# Shaping a helical minibinder against a Vibrio acetyltransferase

A lone tryptophan sits on a β-strand of the [ribosomal protein bS18]-alanine N-acetyltransferase from Vibrio, amid a mix of acidic, basic and hydrophobic side chains. This surface is the target site for a 65-residue minibinder with three helices.

Target sequence: MRDLTSRGACHQVMLVDQQVVGYFYAQNIVGEVTLLNIAIDPAQQGKGYGQQLLQHFIALCEQQKAESAWLEVRESNQRAFALYQRAGFNEIDRRVNYYPVAKGKSEDAIIMSYLFL

Starting binder sequence: MKYTEEDLRILEELLEEAEGIDSEYRREFEELIERIRRNGGYDNEETRRRFKKLAVIIILFLKNQ

Predicted structure:
């Protein structure tokens, strides 16, 4: 079995004053770039770094000549959803009951895309 | 949209890795790959959008398994 998890993979770490404040992990398959994880150190949140890191992700996609960027976000995470919308992502679909929330309970995932063409 | 036979092969391999994925997604993706190969490309924009969306769904499934 070939290890396909490293194909098109990109990891970026954001440093401020030589300290890691956040990172993202993405994968580019056939010009479709999926943002697999993006996180800001909780001690560094509320300083605009999330927006900066997201903009850096978008710029990376442009450098790679991606056709689209994609992500998913929990329906309850309205702050992240608003951040992605302001950056230019649009809701495309929902995956019903995708995220477990409690025993026997789940919530939807919102799939969003950013079109570069 | 640009694609190559290598691109289709990569996507087929990803689908094979996605052994728990909903059988309707698997069936639709396999149909779209056959259709693209048969036509030498996308036959319309809706097929293109469906294919791209399904490819991302597979990638997200593999992330969460």
């Amino acid at each position: 079995m070939r290890d396909l998890t490293s194909r098109g993979a990109c990891h970026q770490v954001m440093l401020v004053d030589q300290q890691v404040v956040g990172y993202f992990y993405a994968q580019n398959i056939v010009g479709e770039v999926t943002l697999l994880n993006i996180a800001i150190d909780p001690a560094q949140q509320g300083k605009g770094y999330g927006q900066q890191l997201l903009q850096h992700f978008i710029a990376l996609c442009e450098q790679q000549k991606a056709e689209s960027a994609w992500l998913e976000v929990r329906e309850s995470n309205q702050r992240a959803f608003a951040l992605y919308q302001r950056a230019g992502f649009n809701e495309i679909d929902r995956r019903v009951n995708y995220y477990p929330v409690a025993k026997g309970k789940s919530e939807d995932a919102i799939i969003m895309s950013y079109l570069f063409l | 949209m640009k694609y190559t036979e290598e691109d289709l092969r990569i996507l087929e391999e990803l689908l094979e890795e996605a052994e728990g994925i909903d059988s309707e997604y698997r069936r639709e993706f396999e149909e779209l790959i056959e259709r693209i190969r048969r036509n030498g490309g996308y036959d319309n924009e809706e097929t293109r959008r469906r294919f791209k969306k399904l490819a991302v769904i597979i990638i997200l499934f593999l992330k969460n398994q």

All structures and binding outcomes here come from computational prediction, not from measurement.

In the starting model, binder helix 1 lies against the target's N-terminal residues and its Ile29 and Val30. Helix 3 crosses the strands that carry target Glu32, Thr34, Trp70 and Glu72, while helix 2 stays largely clear of the interface. Each design is made from and compared with the baseline, meaning the best design so far.

## Ile59Glu + Leu60Ala

Changing Ile59 to glutamate and Leu60 to alanine reduces predicted binding. In the baseline, binder Ile59 rests on target Ile29 and Thr34, and its helix 3 neighbor Leu60 meets target Thr34 and Glu72. The new design has no reliable placement on the target. Both changes remove hydrophobic surface, but their effects cannot be separated here.

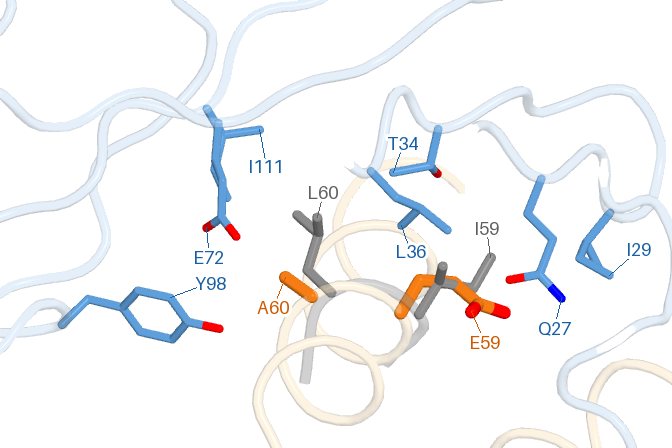
Ile59Glu + Leu60Ala laid onto the baseline pose, with old side chains in gray, new ones in orange and target residues, including Ile29, Thr34 and Glu72, in blue. These views use one predicted model apiece and draw its polar contacts as dashes; the text follows the consensus of the predictions, so the two can differ.

## Asp7Leu

With Asp7Leu, the design ranks lower. Binder Asp7, on helix 1, touches target Val30, so leucine might seem a natural partner, yet no convincing pose emerges. The aspartate may suit a partly exposed position, although the contacts do not settle this.

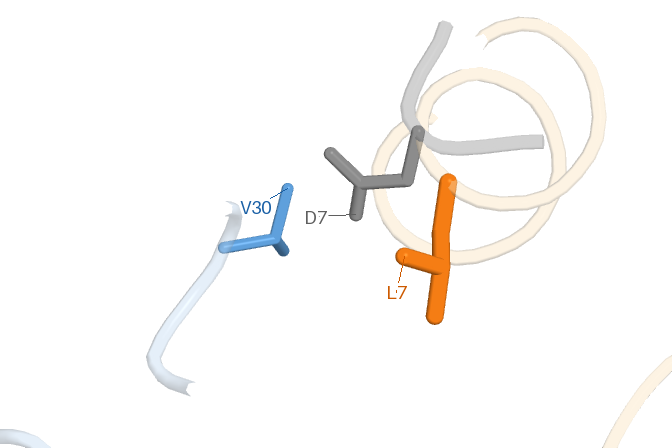
Asp7Leu beside target Val30.

## Tyr25Asn + Lys52Pro

Together, Tyr25Asn and Lys52Pro reduce predicted binding and leave the pose uncertain. Binder Tyr25, on helix 2, only grazes target Arg95. Binder Lys52 forms salt bridges with target Glu32 and Glu67 and a hydrogen bond to Ser68. Proline removes that charge and tends to disrupt helices, making it a plausible but unproven cause.

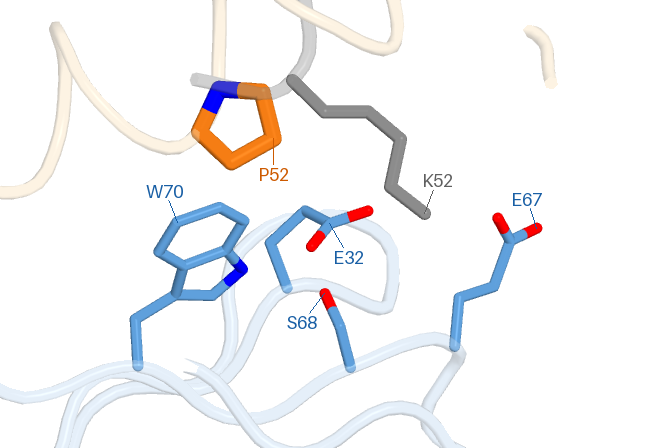
Lys52Pro with target Glu32, Glu67, Ser68 and Trp70.

## Lys63Met

The Lys63Met design ranks lower than the baseline. Near the end of helix 3, binder Lys63 lies against target Leu36 and donates a hydrogen bond to its backbone. Methionine offers a long side chain but no such donor, which may be why the binder can no longer be placed with confidence.

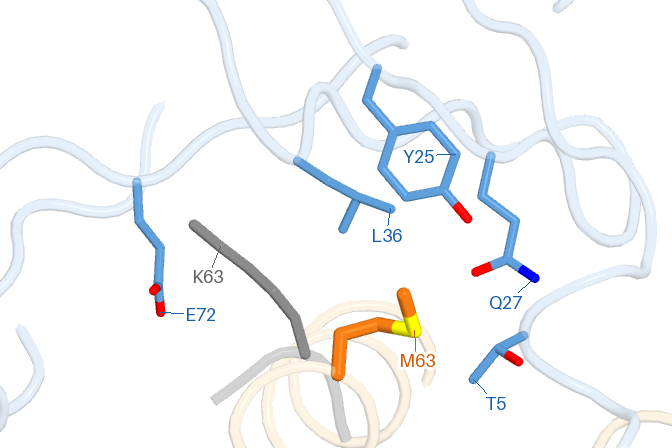
Lys63Met near target Gln27, Leu36 and Glu72.

## Leu60Val

Predicted binding is reduced by Leu60Val. The binder's leucine reaches target Thr34 and Glu72, whereas the valine design has no dependable pose. Valine is shorter and branches close to the backbone, so it may both fill the space poorly and weaken the helix.

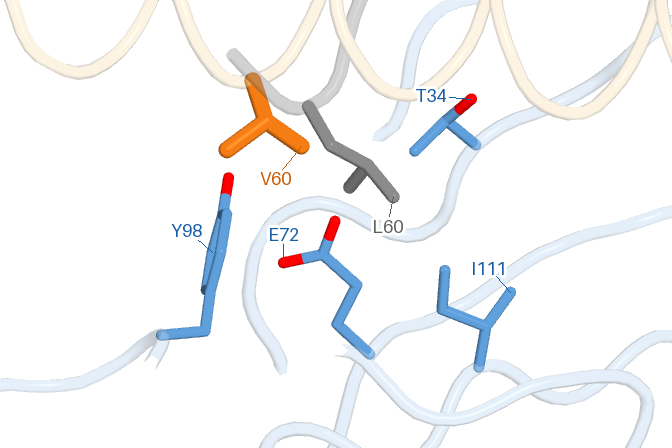
Leu60Val with target Thr34, Glu72, Tyr98 and Ile111.

## Tyr25Asp + Leu60Tyr

Pairing Tyr25Asp with Leu60Tyr gives a lower-ranking design. Its position on the target is unresolved, so the new contacts are unknown. Tyrosine could be too bulky for the leucine's place beside target Thr34 and Glu72, but the new aspartate on helix 2, near target Arg95 in the baseline pose, could also contribute.

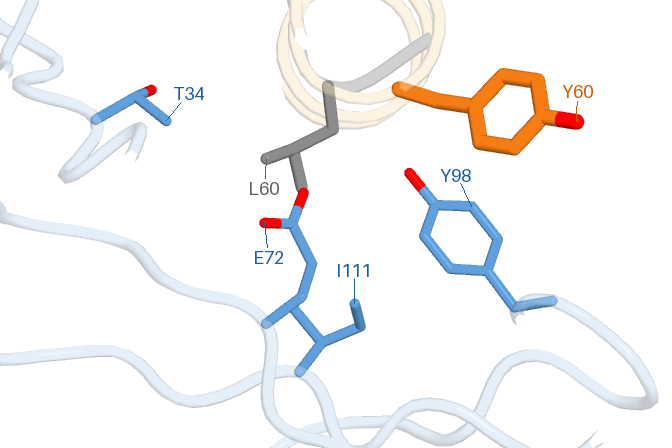
Leu60Tyr with target Thr34, Glu72, Tyr98 and Ile111.

## Ile59Glu

On its own, Ile59Glu reduces predicted binding. The isoleucine's fit against target Ile29 and Thr34 gives way to an ill-defined complex, probably because a carboxylate is costly to shield from water there. This change therefore needs no help from Leu60Ala to lower the ranking.

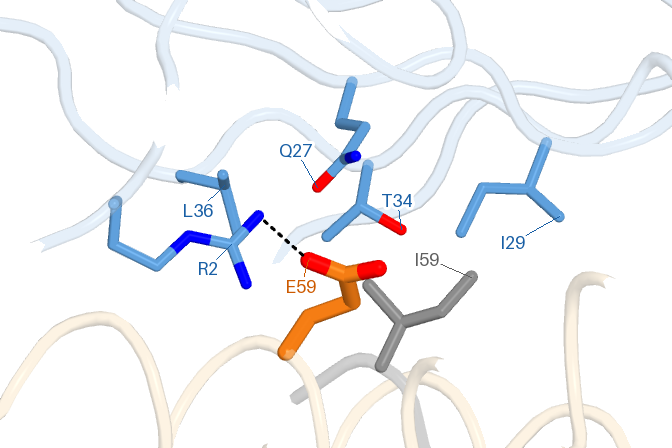
Ile59Glu among target Gln27, Ile29, Thr34 and Leu36.

## Met1Asp

Met1Asp leaves predicted binding essentially unchanged. Binder Met1, in the terminal loop, leans on target Glu67, while the aspartate design yields no trustworthy pose. The similar ranking suggests that the methionine's contact adds little. The starting design remains the baseline.

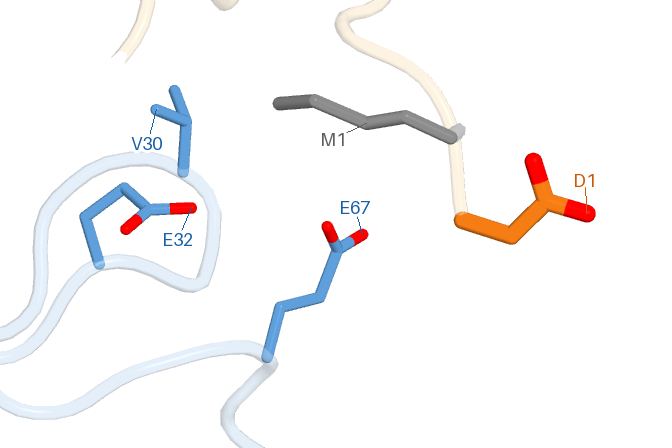
Met1Asp laid onto the baseline pose, near target Val30, Glu32 and Glu67.

## Lys53Tyr

With Lys53Tyr, predicted binding is greatly improved. Binder Lys53, on helix 3, forms a salt bridge with target Asp93. Tyrosine keeps that partner through a hydrogen bond and also settles against target Trp70 and Ile111. A ring tipped with a hydroxyl appears to suit this partly hydrophobic, partly polar patch.

Elsewhere, binder Lys52 gains a hydrogen bond to the backbone of target Val30, and binder Val56 meets target Glu32. Binder Glu13 gains contact with target Leu4 but loses its salt bridge to Arg2, and binder Met1 leaves target Glu67. This design becomes the baseline.

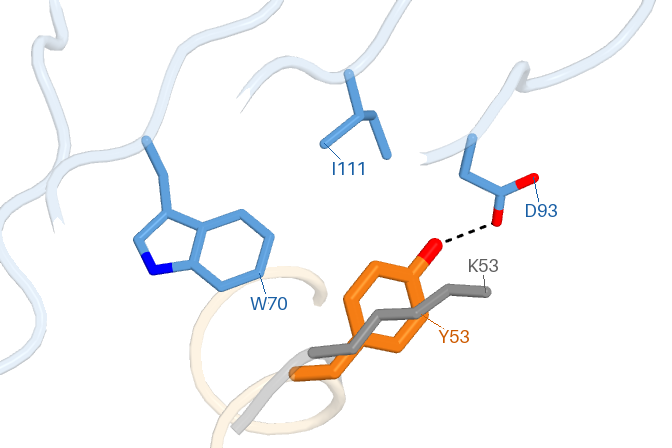
Lys53Tyr with target Trp70, Asp93 and Ile111.

## Ile33Leu

The Ile33Leu design ranks higher. Neither side chain at this helix 2 position makes lasting contact with the target. The newly gained contacts of binder Lys52 and Val56 actually disappear, as does that between binder Leu14 and target Leu4, so the interface does not explain the gain. Leucine may favor the binder's own fold. The change is carried forward with Lys53Tyr.

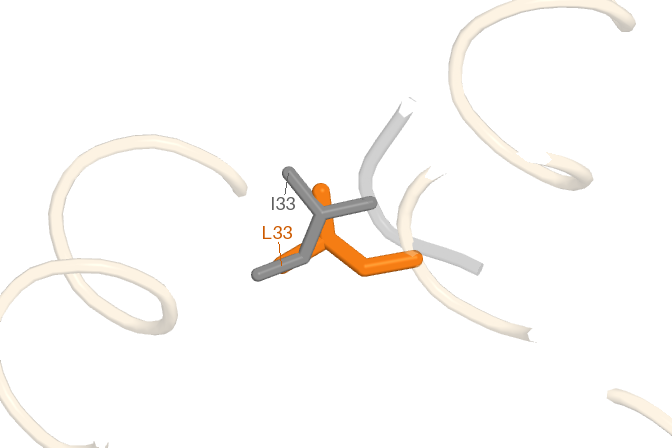
Ile33Leu, with no target residue close enough to draw.

## Lys52Ile + Ile57Tyr

Combining Lys52Ile with Ile57Tyr sharply reduces predicted binding, and no clear pose remains. Isoleucine cannot replace the salt bridges from binder Lys52 to target Glu32 and Glu67, and tyrosine adds bulk where binder Ile57 touches target Arg95. Both designs lacking Lys52 rank lower, which suggests that its charge matters, although each carries a second change.

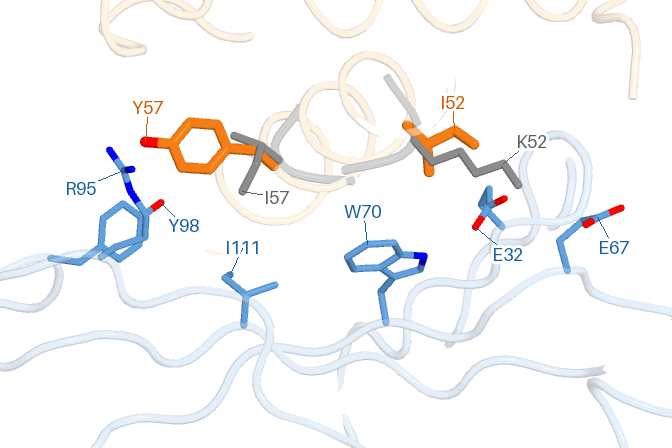
Lys52Ile + Ile57Tyr near target Glu32, Glu67, Trp70 and Arg95.

## Ile36Val

Ile36Val ranks far lower than the baseline. This helix 2 position has no persistent target contact before or after, and the interface loses only a contact between binder Tyr3 and target Val30. That hardly explains so large a drop. Removing a methyl group may alter how the binder's helices fit together.

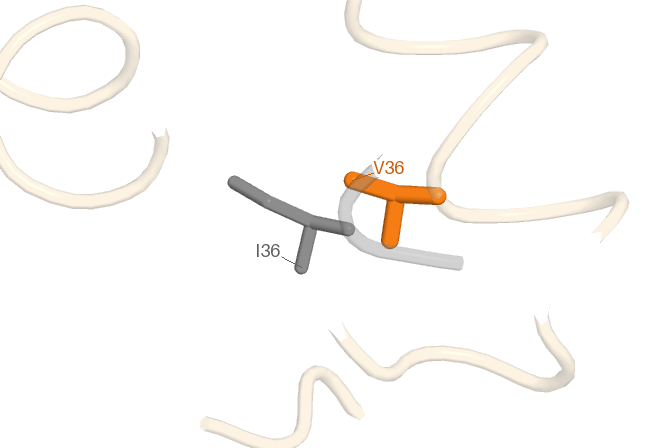
Ile36Val, with no target residue near enough to show.

## Ile59Thr

Replacing Ile59 with threonine reduces predicted binding. The new side chain still touches target Thr34 but no longer reaches Ile29, while binder Leu14 regains contact with target Leu4. Taken with Ile59Glu, this suggests that target Ile29 needs a hydrophobic partner at binder position 59.

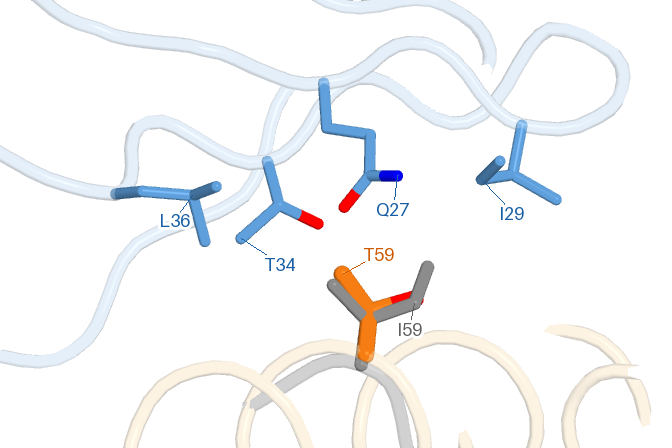
Ile59Thr among target Gln27, Ile29, Thr34 and Leu36.

## Tyr53Gly

Predicted binding is greatly reduced with Tyr53Gly. In this baseline, binder Tyr53 nestles among target Trp70, Ile92, Asp93 and Ile111 and hydrogen-bonds to Asp93. Glycine removes the entire side chain and makes a helix more flexible. Either effect could account for the lack of a well-defined complex.

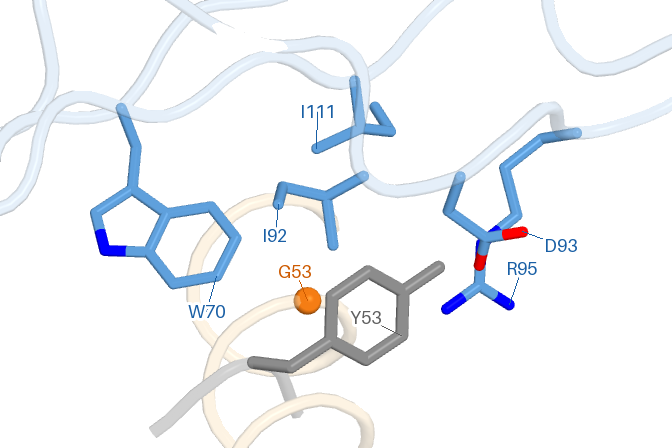
Tyr53Gly with target Trp70, Ile92, Asp93 and Ile111.

## Val56Pro + Leu60Arg

The design carrying Val56Pro and Leu60Arg ranks far lower. In the baseline, binder Val56 sits against target Trp70, and binder Leu60 against target Thr34 and Glu72. Afterward, the binder has no credible placement. Arginine could in principle pair with target Glu72, but it may fit poorly, and proline may bend helix 3. Neither change is tested alone.

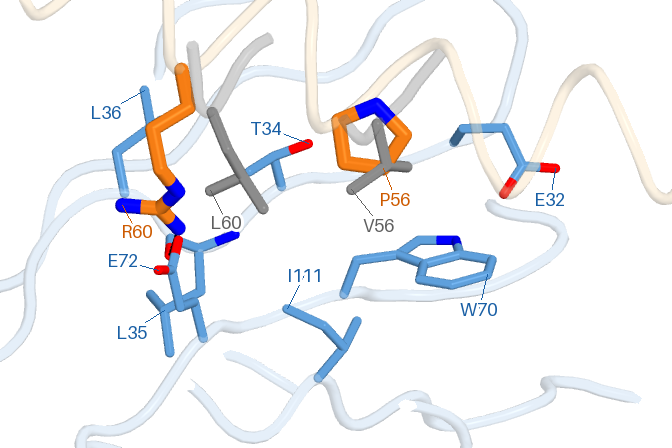
Val56Pro + Leu60Arg near target Glu32, Thr34, Trp70 and Glu72.

## Ile36Val + Phe51Val

Combining Ile36Val with Phe51Val greatly improves predicted binding. Neither position, on helices 2 and 3 respectively, steadily touches the target before or after, yet the interface shifts. Binder Ile10 now reaches target Ile29 and Val30, and binder Glu17 forms a salt bridge with target Arg2. Binder Tyr3 leaves target Val30, and binder Tyr53 gives up its packing against target Asp93 and Ile111, keeping the Trp70 contact and the hydrogen bond.

Ile36Val alone ranks far lower against the same baseline, so Phe51Val makes the difference when Val36 is present. Whether it would help alone is unknown. The smaller side chains may let the bundle repack and seat helix 1 differently. Both changes enter the baseline.

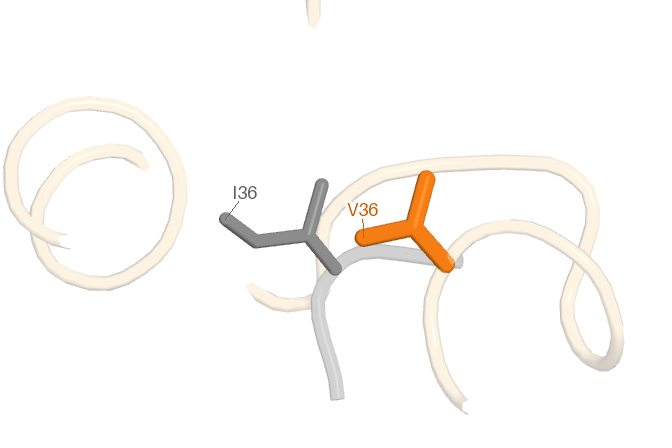
The Ile36Val change of this pair, with no target residue close enough to draw.

## Tyr53Lys

Returning Tyr53 to lysine makes the design rank far lower. Lysine still touches target Trp70 and forms a salt bridge with Asp93 in place of the hydrogen bond. Elsewhere, binder Glu13 loses a salt bridge to target Arg7, and binder Leu14 gains contact with target Leu4. Merely reaching the tryptophan and aspartate seems insufficient, and tyrosine's advantage probably lies in its broad, rigid ring.

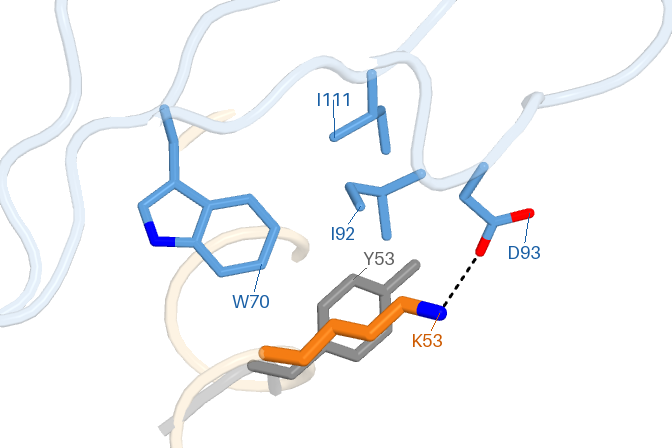
Tyr53Lys with target Trp70, Ile92, Asp93 and Ile111.

## What this target wants from a binder

The best design overall is Ile33Leu + Ile36Val + Phe51Val + Lys53Tyr. It ranks far higher than the start, and its interface is predicted with confidence.

Final binder sequence: MKYTEEDLRILEELLEEAEGIDSEYRREFEELLERVRRNGGYDNEETRRRVKYLAVIIILFLKNQ

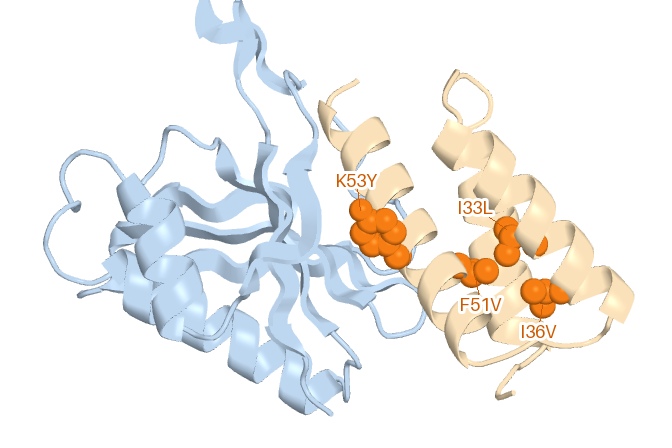
The final complex, with the target in pale blue, the binder in pale orange and side chains that differ from the start as orange spheres.

The predictions favor an unbroken helix 3 lying across the target's strands. The clearest preference is for tyrosine at binder position 53, against target Trp70 and hydrogen-bonded to Asp93. Aliphatic side chains continue along this face: binder Val56 meets target Trp70, Ile59 covers target Ile29 and Thr34, and Leu60 fits against target Thr34 and Glu72.

Polar residues flank this center. Binder Arg48 pairs with target Glu67, and binder Lys52 with target Glu32 and Glu67. At the other end, binder Lys63 hydrogen-bonds to the backbone of target Leu36, and binder Asn64 to target Glu72 and Tyr98. On helix 1, Asp7, Ile10 and Leu11 gather around target Val30, while Glu13 and Glu17 pair with target Arg7 and Arg2. Of these flanking and helix 1 residues, only Asp7 and Lys63 are tested singly, and both are preferred to the hydrophobic replacements tried.

The predictions disfavor polar or acidic side chains at binder position 59, valine at 60, and glycine or lysine at 53. Paired changes also argue, less directly, against removing Lys52, replacing Leu60 in other ways or putting proline in helix 3. Binder positions 33, 36 and 51 affect predicted binding without steady target contact. The favored set is leucine, valine and valine, and such positions are best judged in combination, since Val36 is favored here only alongside Val51.